# Side-chain changes in a minibinder for a BRCT domain

The target is a bacterial BRCT domain-containing protein.

Target sequence: MKQLGIEPKGEKISAKTRAQLAFAGKTFVLTGTLPSMTREEASAKIEALGGRVTGSVSKKTDYVLAGSEAGSKLEKAKELDVKIIDEAEFRKML

Starting minibinder: MIRMIERILDILADRLQRLRELIERYENNGRIYRILFRRLEYLVDIFVILYEILKRMEEEENQ

Predicted complex (target, then binder):
């Protein structure tokens, strides 16, 4: 397959960049209090690295990022078999 | 300005991917792993800052 080396036109980050970001296509729910970053900081990292943050756990949720005092969202994650990670695991995924 | 930031983000994304590959390769060498991971976290912080700047500029353009 021979193609010209012209990247797609757009105002946004290139398709290659979006595809290689750590959280491309992944959906997170945040719950509880994280040890070293705020929920806003975590959300910003997730979104910048290609992910989505939603307010409720569903079968489409890829990860629940849980801090201390996490409540009903943790139980929902268990019921729906959604993966639960802590901040340390989240940092390893960057 | 927008295109410049987009270009920098493209470059940073490539560096982040290469760092992730190096970290995987050296995960059993504690000293190298720590150095690479600190660099990765630093570059992620820069990436997030530039991404947020890009978002604000795009929102201003659409007002």
């Amino acid at each position: 397959m021979k193609q010209l080396g012209i990247e797609p036109k757009g105002e946004k980050i290139s398709a290659k960049t979006r595809a290689q970001l750590a959280f491309a296509g992944k959906t997170f729910v945040l719950t509880g209090t994280l040890p070293s970053m705020t929920r806003e900081e975590a959300s910003a990292k997730i979104e910048a690295l290609g992910g989505r943050v939603t307010g409720s756990v569903s079968k489409k949720t890829d990860y629940v990022l849980a801090g201390s005092e996490a409540g009903s969202k943790l139980e929902k994650a268990k019921e729906l078999d959604v993966k639960i990670i802590d901040e340390a695991e989240f940092r390893k995924m960057l | 300005m927008i295109r410049m930031i987009e270009r920098i983000l493209d470059i940073l994304a490539d560096r982040l991917q290469r760092l992730r590959e190096l970290i995987e390769r050296y995960e059993n060498n504690g000293r190298i792993y720590r150095i690479l991971f600190r660099r990765l976290e630093y570059l992620v912080d820069i990436f997030v800052i530039l991404y947020e700047i890009l978002k604000r500029m795009e929102e201003e353009e659409n007002q």

All structures and effects on binding are a prediction model's guesses, presumably reasonable but not measured.

## The helix 1 tip, the loop and helix 2

The first mutant makes two replacements in the binder, I2K in helix 1 and N28E in the loop, and is superior by the score. Neither old residue has a steady contact. Binder K2 only grazes target K12, while E28 forms a salt bridge with target K92. That charge pair is the likelier source of the gain, though neither replacement is tested alone. This mutant becomes the working design, from which mutants are made until one surpasses it.

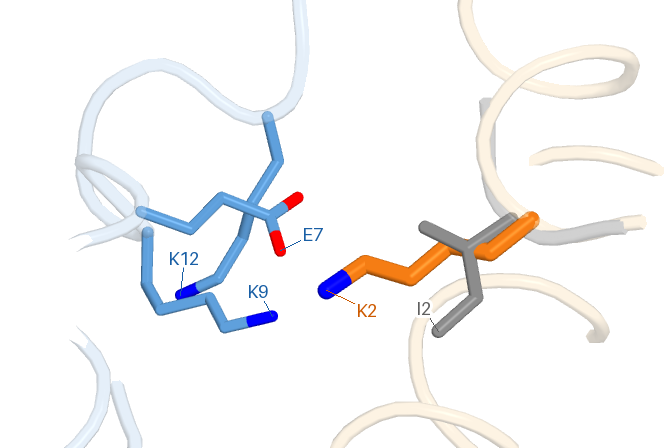
I2K near target E7, K9 and K12 (blue), with the old side chain (gray) overlaid on the pose of the new one (orange). The close-ups each come from a single predicted structure, whose polar contacts are dashed; some don't hold up in repeat predictions, and the text doesn't count them.

With E41Q and E61L in helix 2, predicted binding is much weaker. Binder E41 forms a salt bridge with target R91, whereas E61 has no regular partner. Glutamine keeps roughly the shape of glutamate without its charge, so losing the bridge is a plausible cause. The mutant cannot be placed reliably on the target, which leaves its contacts unknown.

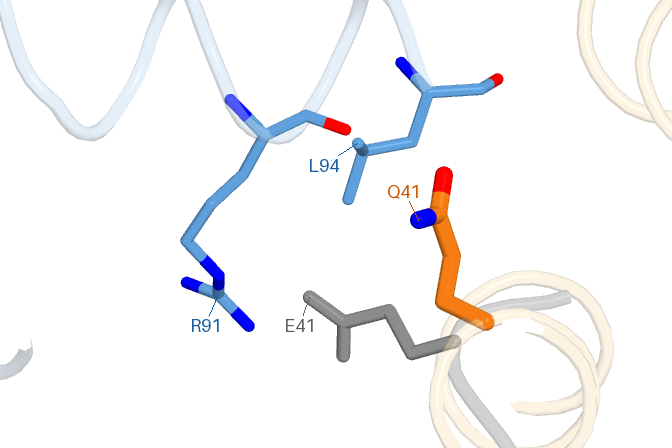
E41Q overlaid on the earlier pose, beside target R91 and L94.

## Helix 1 and its partners on helix 2

The combination of L9T, A13H and R20M in helix 1 with E58A in helix 2 is far inferior by the score. In the working design, L9 rests on target I13 and A13 on target T17. Binder R20 touches target A22 and L94 and hydrogen-bonds to the backbone of target Q20, while E58 just brushes target K12. No trustworthy pose emerges, so the damage cannot be traced to one position.

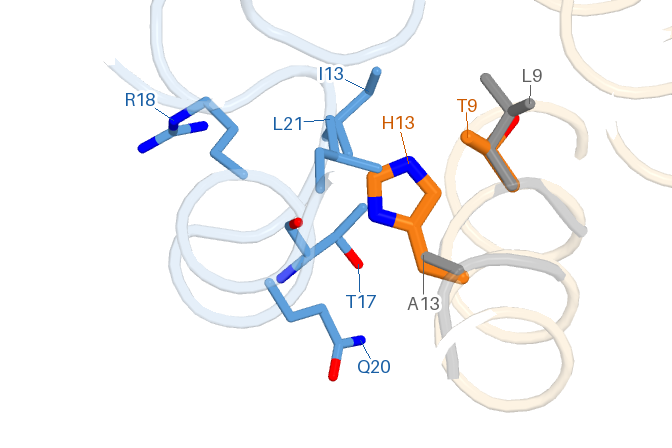
A13H and L9T overlaid on the earlier pose, near target I13, T17 and Q20.

Together, E6K, L9N, E41I and E58D are predicted to diminish binding greatly. Binder positions 6 and 58 lose touch with target K12, and position 9 leaves target I13. I41 lies against target L94 but cannot bridge to target R91. Elsewhere, binder Q17 gains a contact with target Q20, but D10 loses its hydrogen bond to target T17. The losses on both helices probably add up.

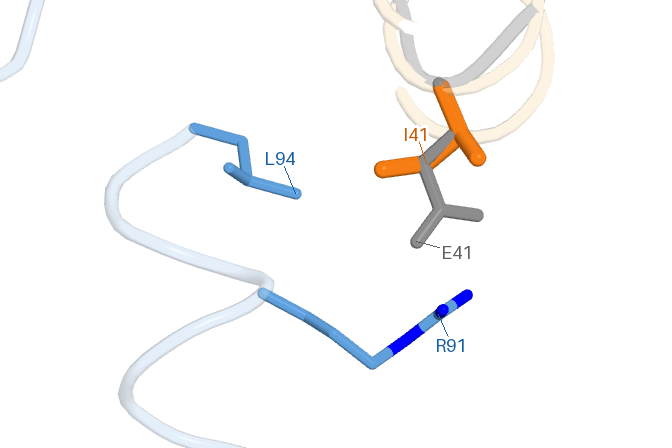
E41I beside target R91 and L94, with the old binder overlaid on the new pose.

Pairing R3V in helix 1 with E41A gives weaker predicted binding. Position 3 has no lasting contact either way, while alanine at 41 gives up the salt bridge to target R91 and offers nothing in return. The missing acid is the more likely explanation.

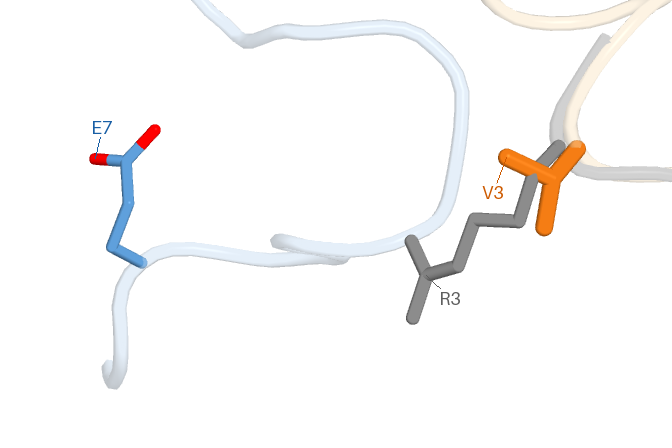
R3V, shown with target E7.

A13N in helix 1 and F37Q in helix 2 are predicted to boost binding. N13 keeps alanine's contact with target T17 and adds a hydrogen bond to target Q20. Q37 exchanges the ring's packing against target R91 and K92 for a hydrogen bond to the backbone of R91. Binder Q17 and E41 also gain packing, on target Q20 and R91 respectively. Either new amide could be responsible, and both enter the working design.

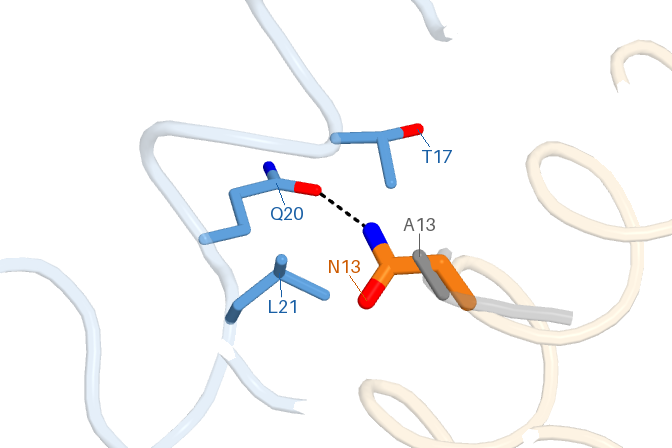
A13N among target T17, Q20 and L21.

## The middle of helix 1

D10E, with E52R in helix 2, leaves predicted binding about the same. Binder D10 hydrogen-bonds to target S14 and T17, including the backbone of S14, whereas the longer E10 simply leans on T17. Binder N13 also loses its bond to target Q20, and position 52 stays on the fringe near target A44. The contacts do not explain why these losses cost so little. Neither replacement is kept.

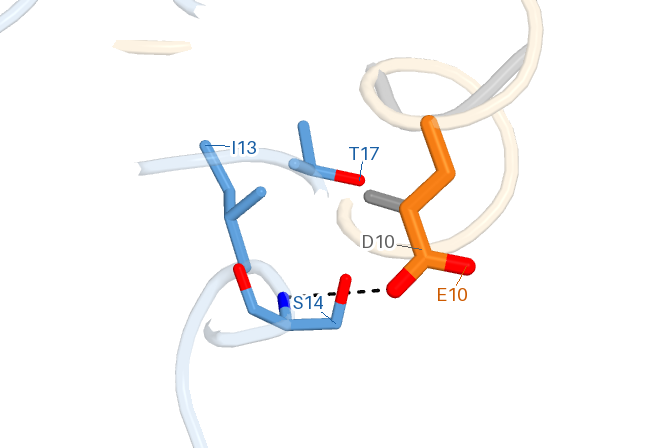
D10E next to target I13, S14 and T17.

The mutant carrying N13D and R20V is far inferior by the score. It alters two hydrogen-bonding residues: N13, which reaches target Q20, and R20, which now reaches the backbone of target L94. Neither new side chain ordinarily donates a hydrogen bond. That may be the trouble, but there is no dependable pose to confirm it.

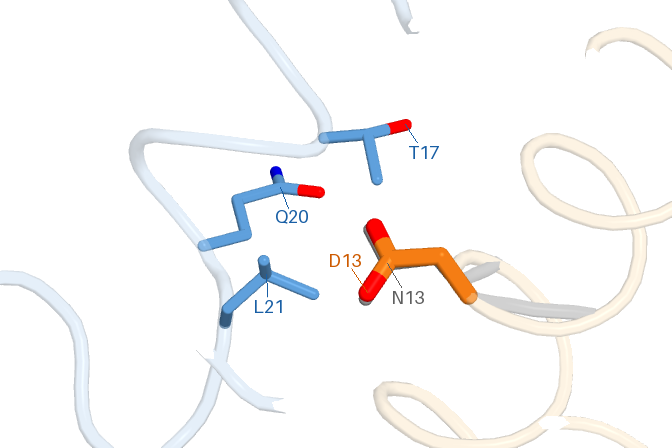
N13D overlaid on the earlier pose, with target T17, Q20 and L21.

Predicted binding is much weaker with L9Y and D10S. Leucine at 9 sits on target I13, while tyrosine instead reaches target T17 and L21 and hydrogen-bonds to the backbone of target A48. S10 loses aspartate's bonds to target S14 and T17, and binder N13 moves from target T17 and Q20 to L21. The bulky ring may displace its neighbours, or serine may be too short to hold this stretch.

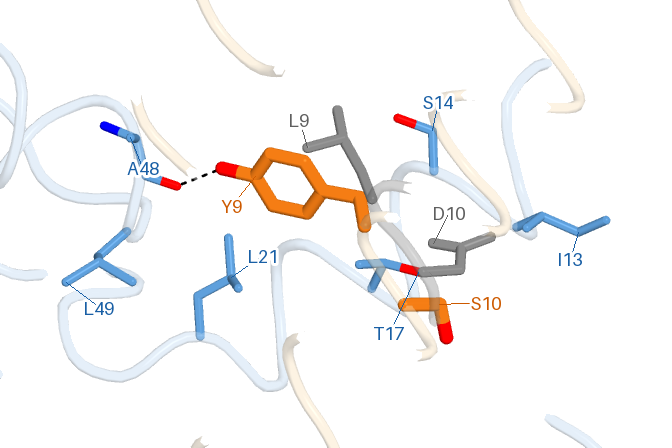
L9Y and D10S amid target I13, S14, T17, L21 and A48.

## Facing the target's C-terminus and the helix around A48

R20A in helix 1 plus Y51D in helix 2 is predicted to diminish binding sharply. Alanine cannot reproduce arginine's side-chain bond to the backbone of target L94, and aspartate puts a negative charge where tyrosine lies against target E47 and A48. Repulsion from E47 is plausible, although the mutant's placement is too uncertain to show it.

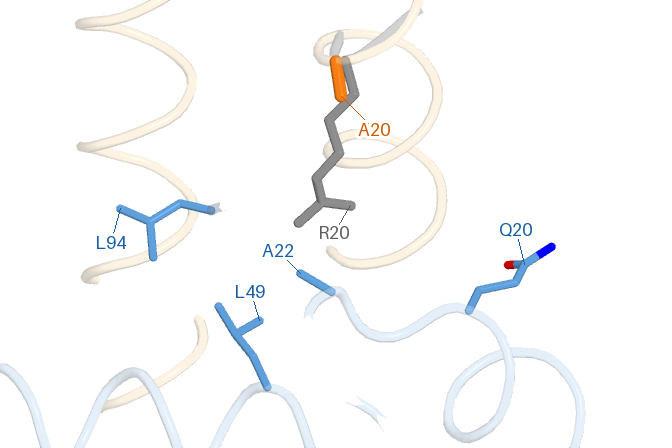
R20A overlaid on the earlier pose, near target Q20, A22 and L94.

Replacing two neighbours in helix 2, L40Y and E41A, makes the design far inferior by the score. Tyrosine touches target L94 as leucine does, but A41 loses both target R91 and L94. The polar links from binder R20, E28 and Q37 to this end of the target vanish too. New contacts elsewhere, including a salt bridge from binder D14 to target K16, apparently cannot compensate.

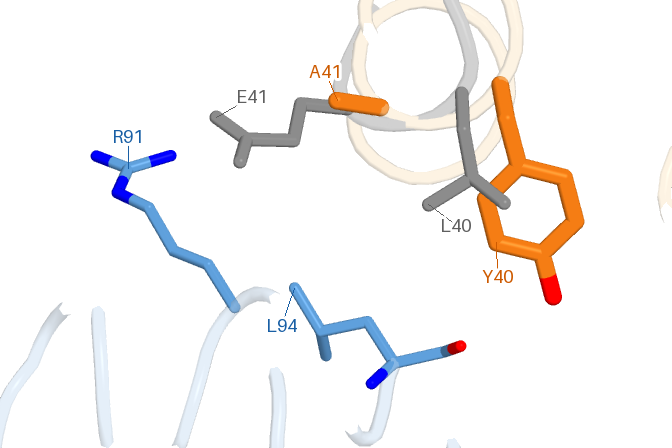
E41A and L40Y beside target R91 and L94.

For Q17R in helix 1 with E41D, predicted binding is much weaker. Position 17 stays against target Q20. D41 keeps the negative charge but scarcely reaches target R91, and the salt bridge is gone. Binder N13 and Q37 lose their hydrogen bonds, and L40 leaves target L94. This suggests that length matters at 41 as well as charge, though R17 may share the blame.

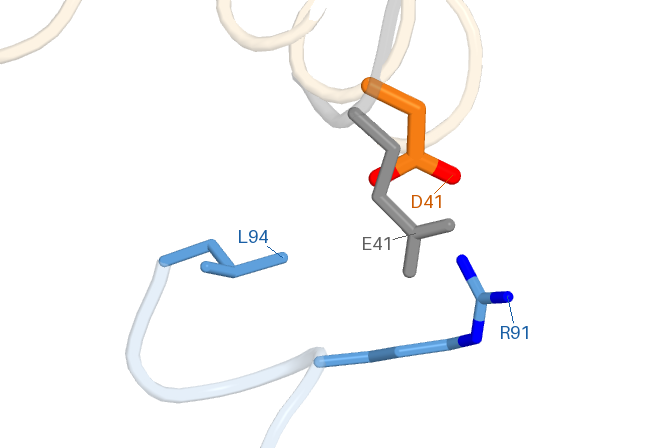
E41D with target R91 and L94.

A mutant combining L9V, E41M, E52R and K55L is predicted to diminish binding greatly. V9 still meets target I13, and position 52 remains marginal. Methionine at 41 spreads over target K45, R91 and L94 without a charge to pair, and L55 drops lysine's salt bridge to target E47. Binder Q37 and L40 again lose contacts. Nonpolar packing seems a poor substitute for the lost charge pairs.

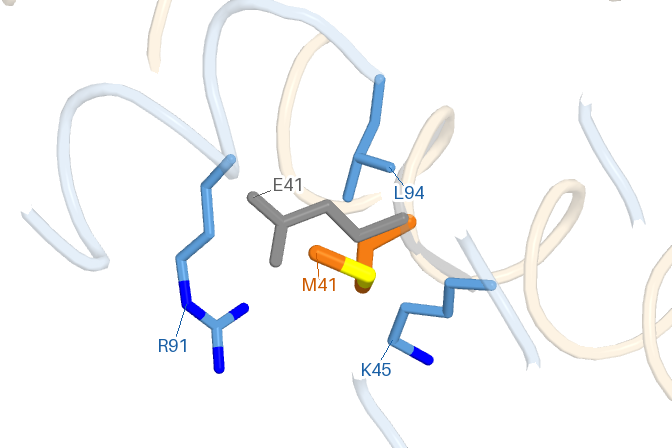
E41M among target K45, R91 and L94.

E41Q together with Y51M is far inferior by the score. Q41 only skims target K45, R91 and L94, and the contacts of binder Q37 and L40 disappear as before. M51 keeps target A48 but trades target E47 for I13. Methionine's share is unclear, but the recurring losses suggest that E41 helps seat its neighbours on helix 2.

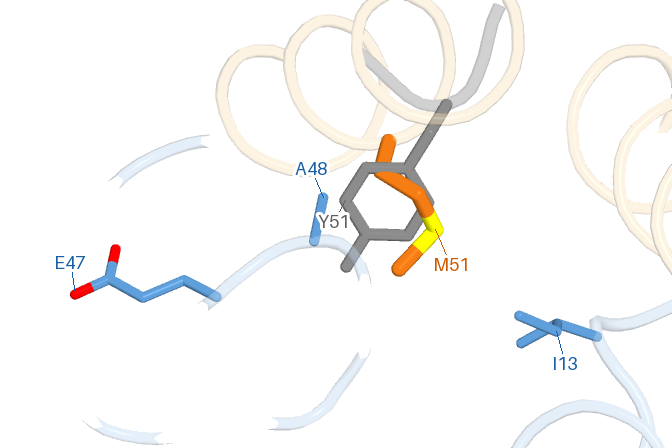
Y51M near target I13, E47 and A48.

## Along the target's N-terminal loop and across helix 2

The replacements E6V, D10E, Q37F and L40K are jointly predicted to boost binding. K40 retains leucine's contact with target L94 and adds hydrogen bonds to the backbone of target R91, K92 and L94. Lysine plausibly suits this spot because the end of a helix exposes carbonyl oxygens. The restored F37 gives up a hydrogen bond and lies against target R91 and K92 again.

On helix 1, V6 touches target E11 as well as K12, and removes a negative charge beside that glutamate. Binder K2 now forms a salt bridge with target E11, and R3 bonds to the backbone of target K9. E10 keeps the bond to the backbone of target S14, while binder N13 loses its bond to target Q20 and meets L21. No single replacement can take the credit, and all four pass into the working design.

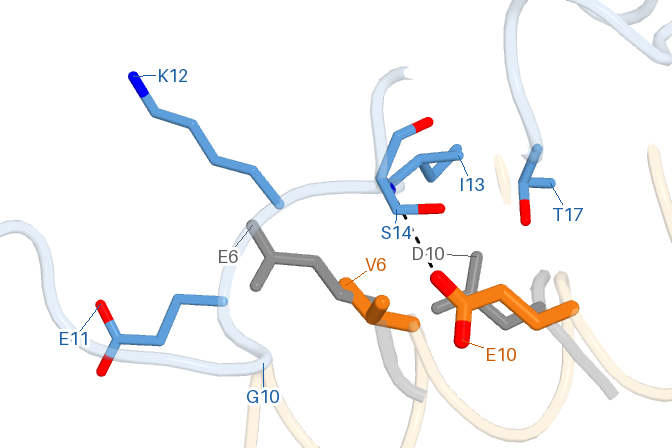
E6V and D10E along target E11, K12, S14 and T17.

With V44E and E58K in helix 2, predicted binding becomes much weaker. K58 replaces a glancing contact with a salt bridge to target E7 and a bond to the backbone of target E11. E44 touches target L94 as valine does, but brings a charge against a hydrophobic side chain. Nearby, binder E28 loses its bridge to target K92, and F37 leaves target R91. The cost around position 44 probably outweighs the new polar contacts.

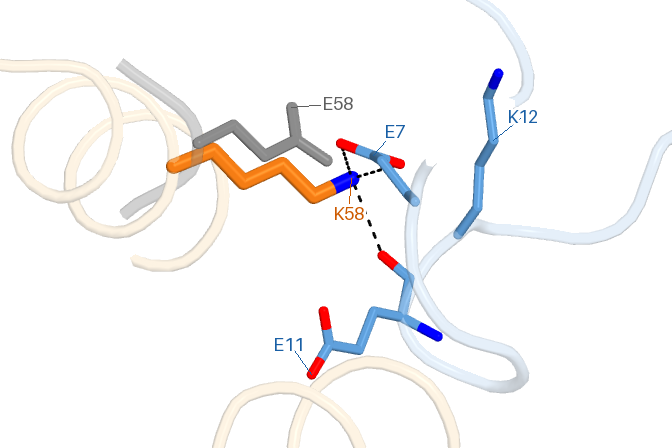
E58K with target E7, E11 and K12.

The set Q17Y, V48F, E52M and K55Y is inferior by the score. Y17 stays on target Q20, M52 has no steady partner, and Y55 reaches target I6. Valine at 48 fits against target A44, K45 and A48, whereas phenylalanine leaves A44 for target L49. The binder shifts, and K2 and R3 lose their hold on the target loop. The larger side chains may be forcing that movement.

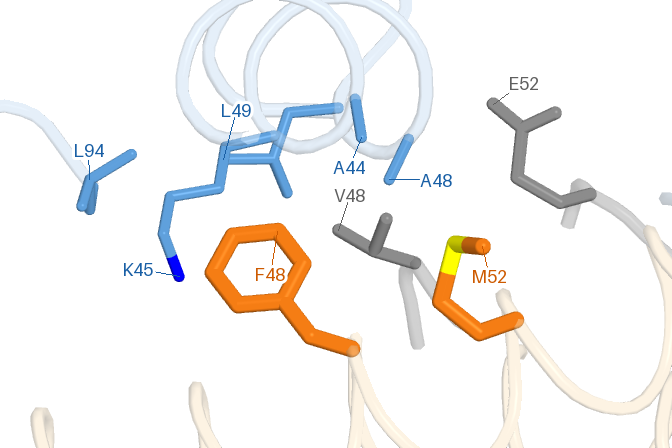
V48F and E52M facing target A44, K45, A48 and L49.

R3W with V6T in helix 1 is about level by the score. W3 keeps the contact with target G10 but loses arginine's bond to the backbone of target K9. T6 stays against target K12, and its hydroxyl allows hydrogen bonds to the backbone of target G10 and E11. Gain and loss may cancel, and the working design stays unchanged.

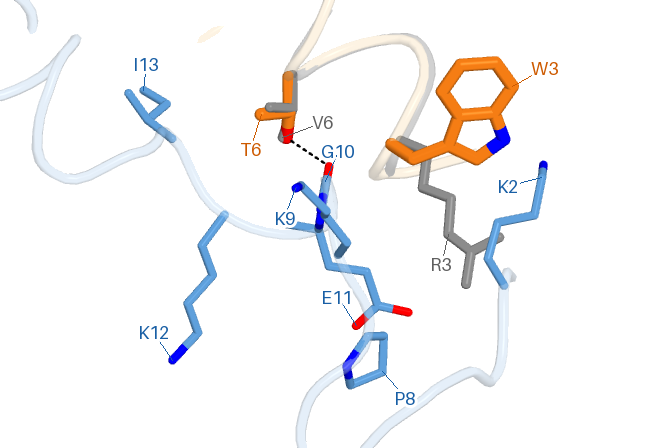
R3W and V6T along target K9, G10, E11, K12 and I13.

## The whole interface

The best design carries I2K, E6V, D10E, A13N, N28E and L40K, with position 37 back to phenylalanine. It is far superior to the start by the score, and its interface is predicted with confidence.

Final minibinder: MKRMIVRILEILNDRLQRLRELIERYEENGRIYRILFRRKEYLVDIFVILYEILKRMEEEENQ

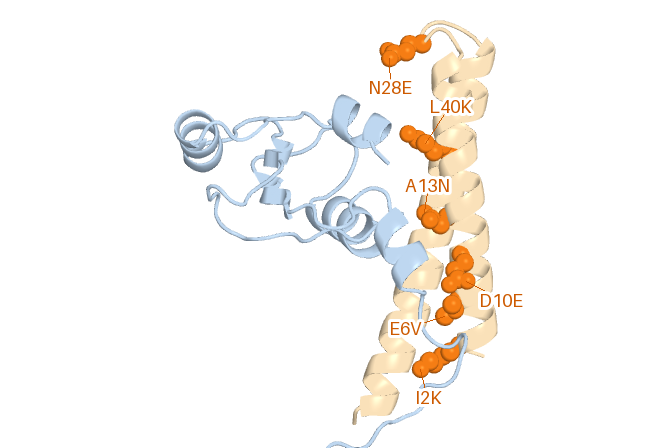
The final complex, with the target pale blue, the binder pale orange and side chains that differ from the start as orange spheres.

At the target's C-terminus, the predictions favor glutamate at binder position 41, paired with target R91. Every mutant that replaces it is inferior, although each also carries other changes. The favored design surrounds it with K40 and R20, long hydrogen-bond donors to the target backbone, an acid at 28 for target K92, and a nonpolar V44 on target L94. Position 37 appears to accept phenylalanine or glutamine, depending on its neighbours.

On helix 1, the predictions favor leucine at 9 against target I13, an acid at 10 for target S14, and asparagine at 13 on target T17. An uncharged valine or threonine at 6 fits along the target loop, where binder K2 pairs with target E11. On helix 2, the hydrophobic F47, V48 and Y51 gather around target A48, L54 covers target I13, and D45 pairs with target K45, though binder positions 45, 47 and 54 are never varied.

Judging from combined replacements, the predictions argue against neutralizing or shortening E41, removing R20, placing acids at 44 or 51, making position 9 polar, and putting bulky rings at 9 or 48.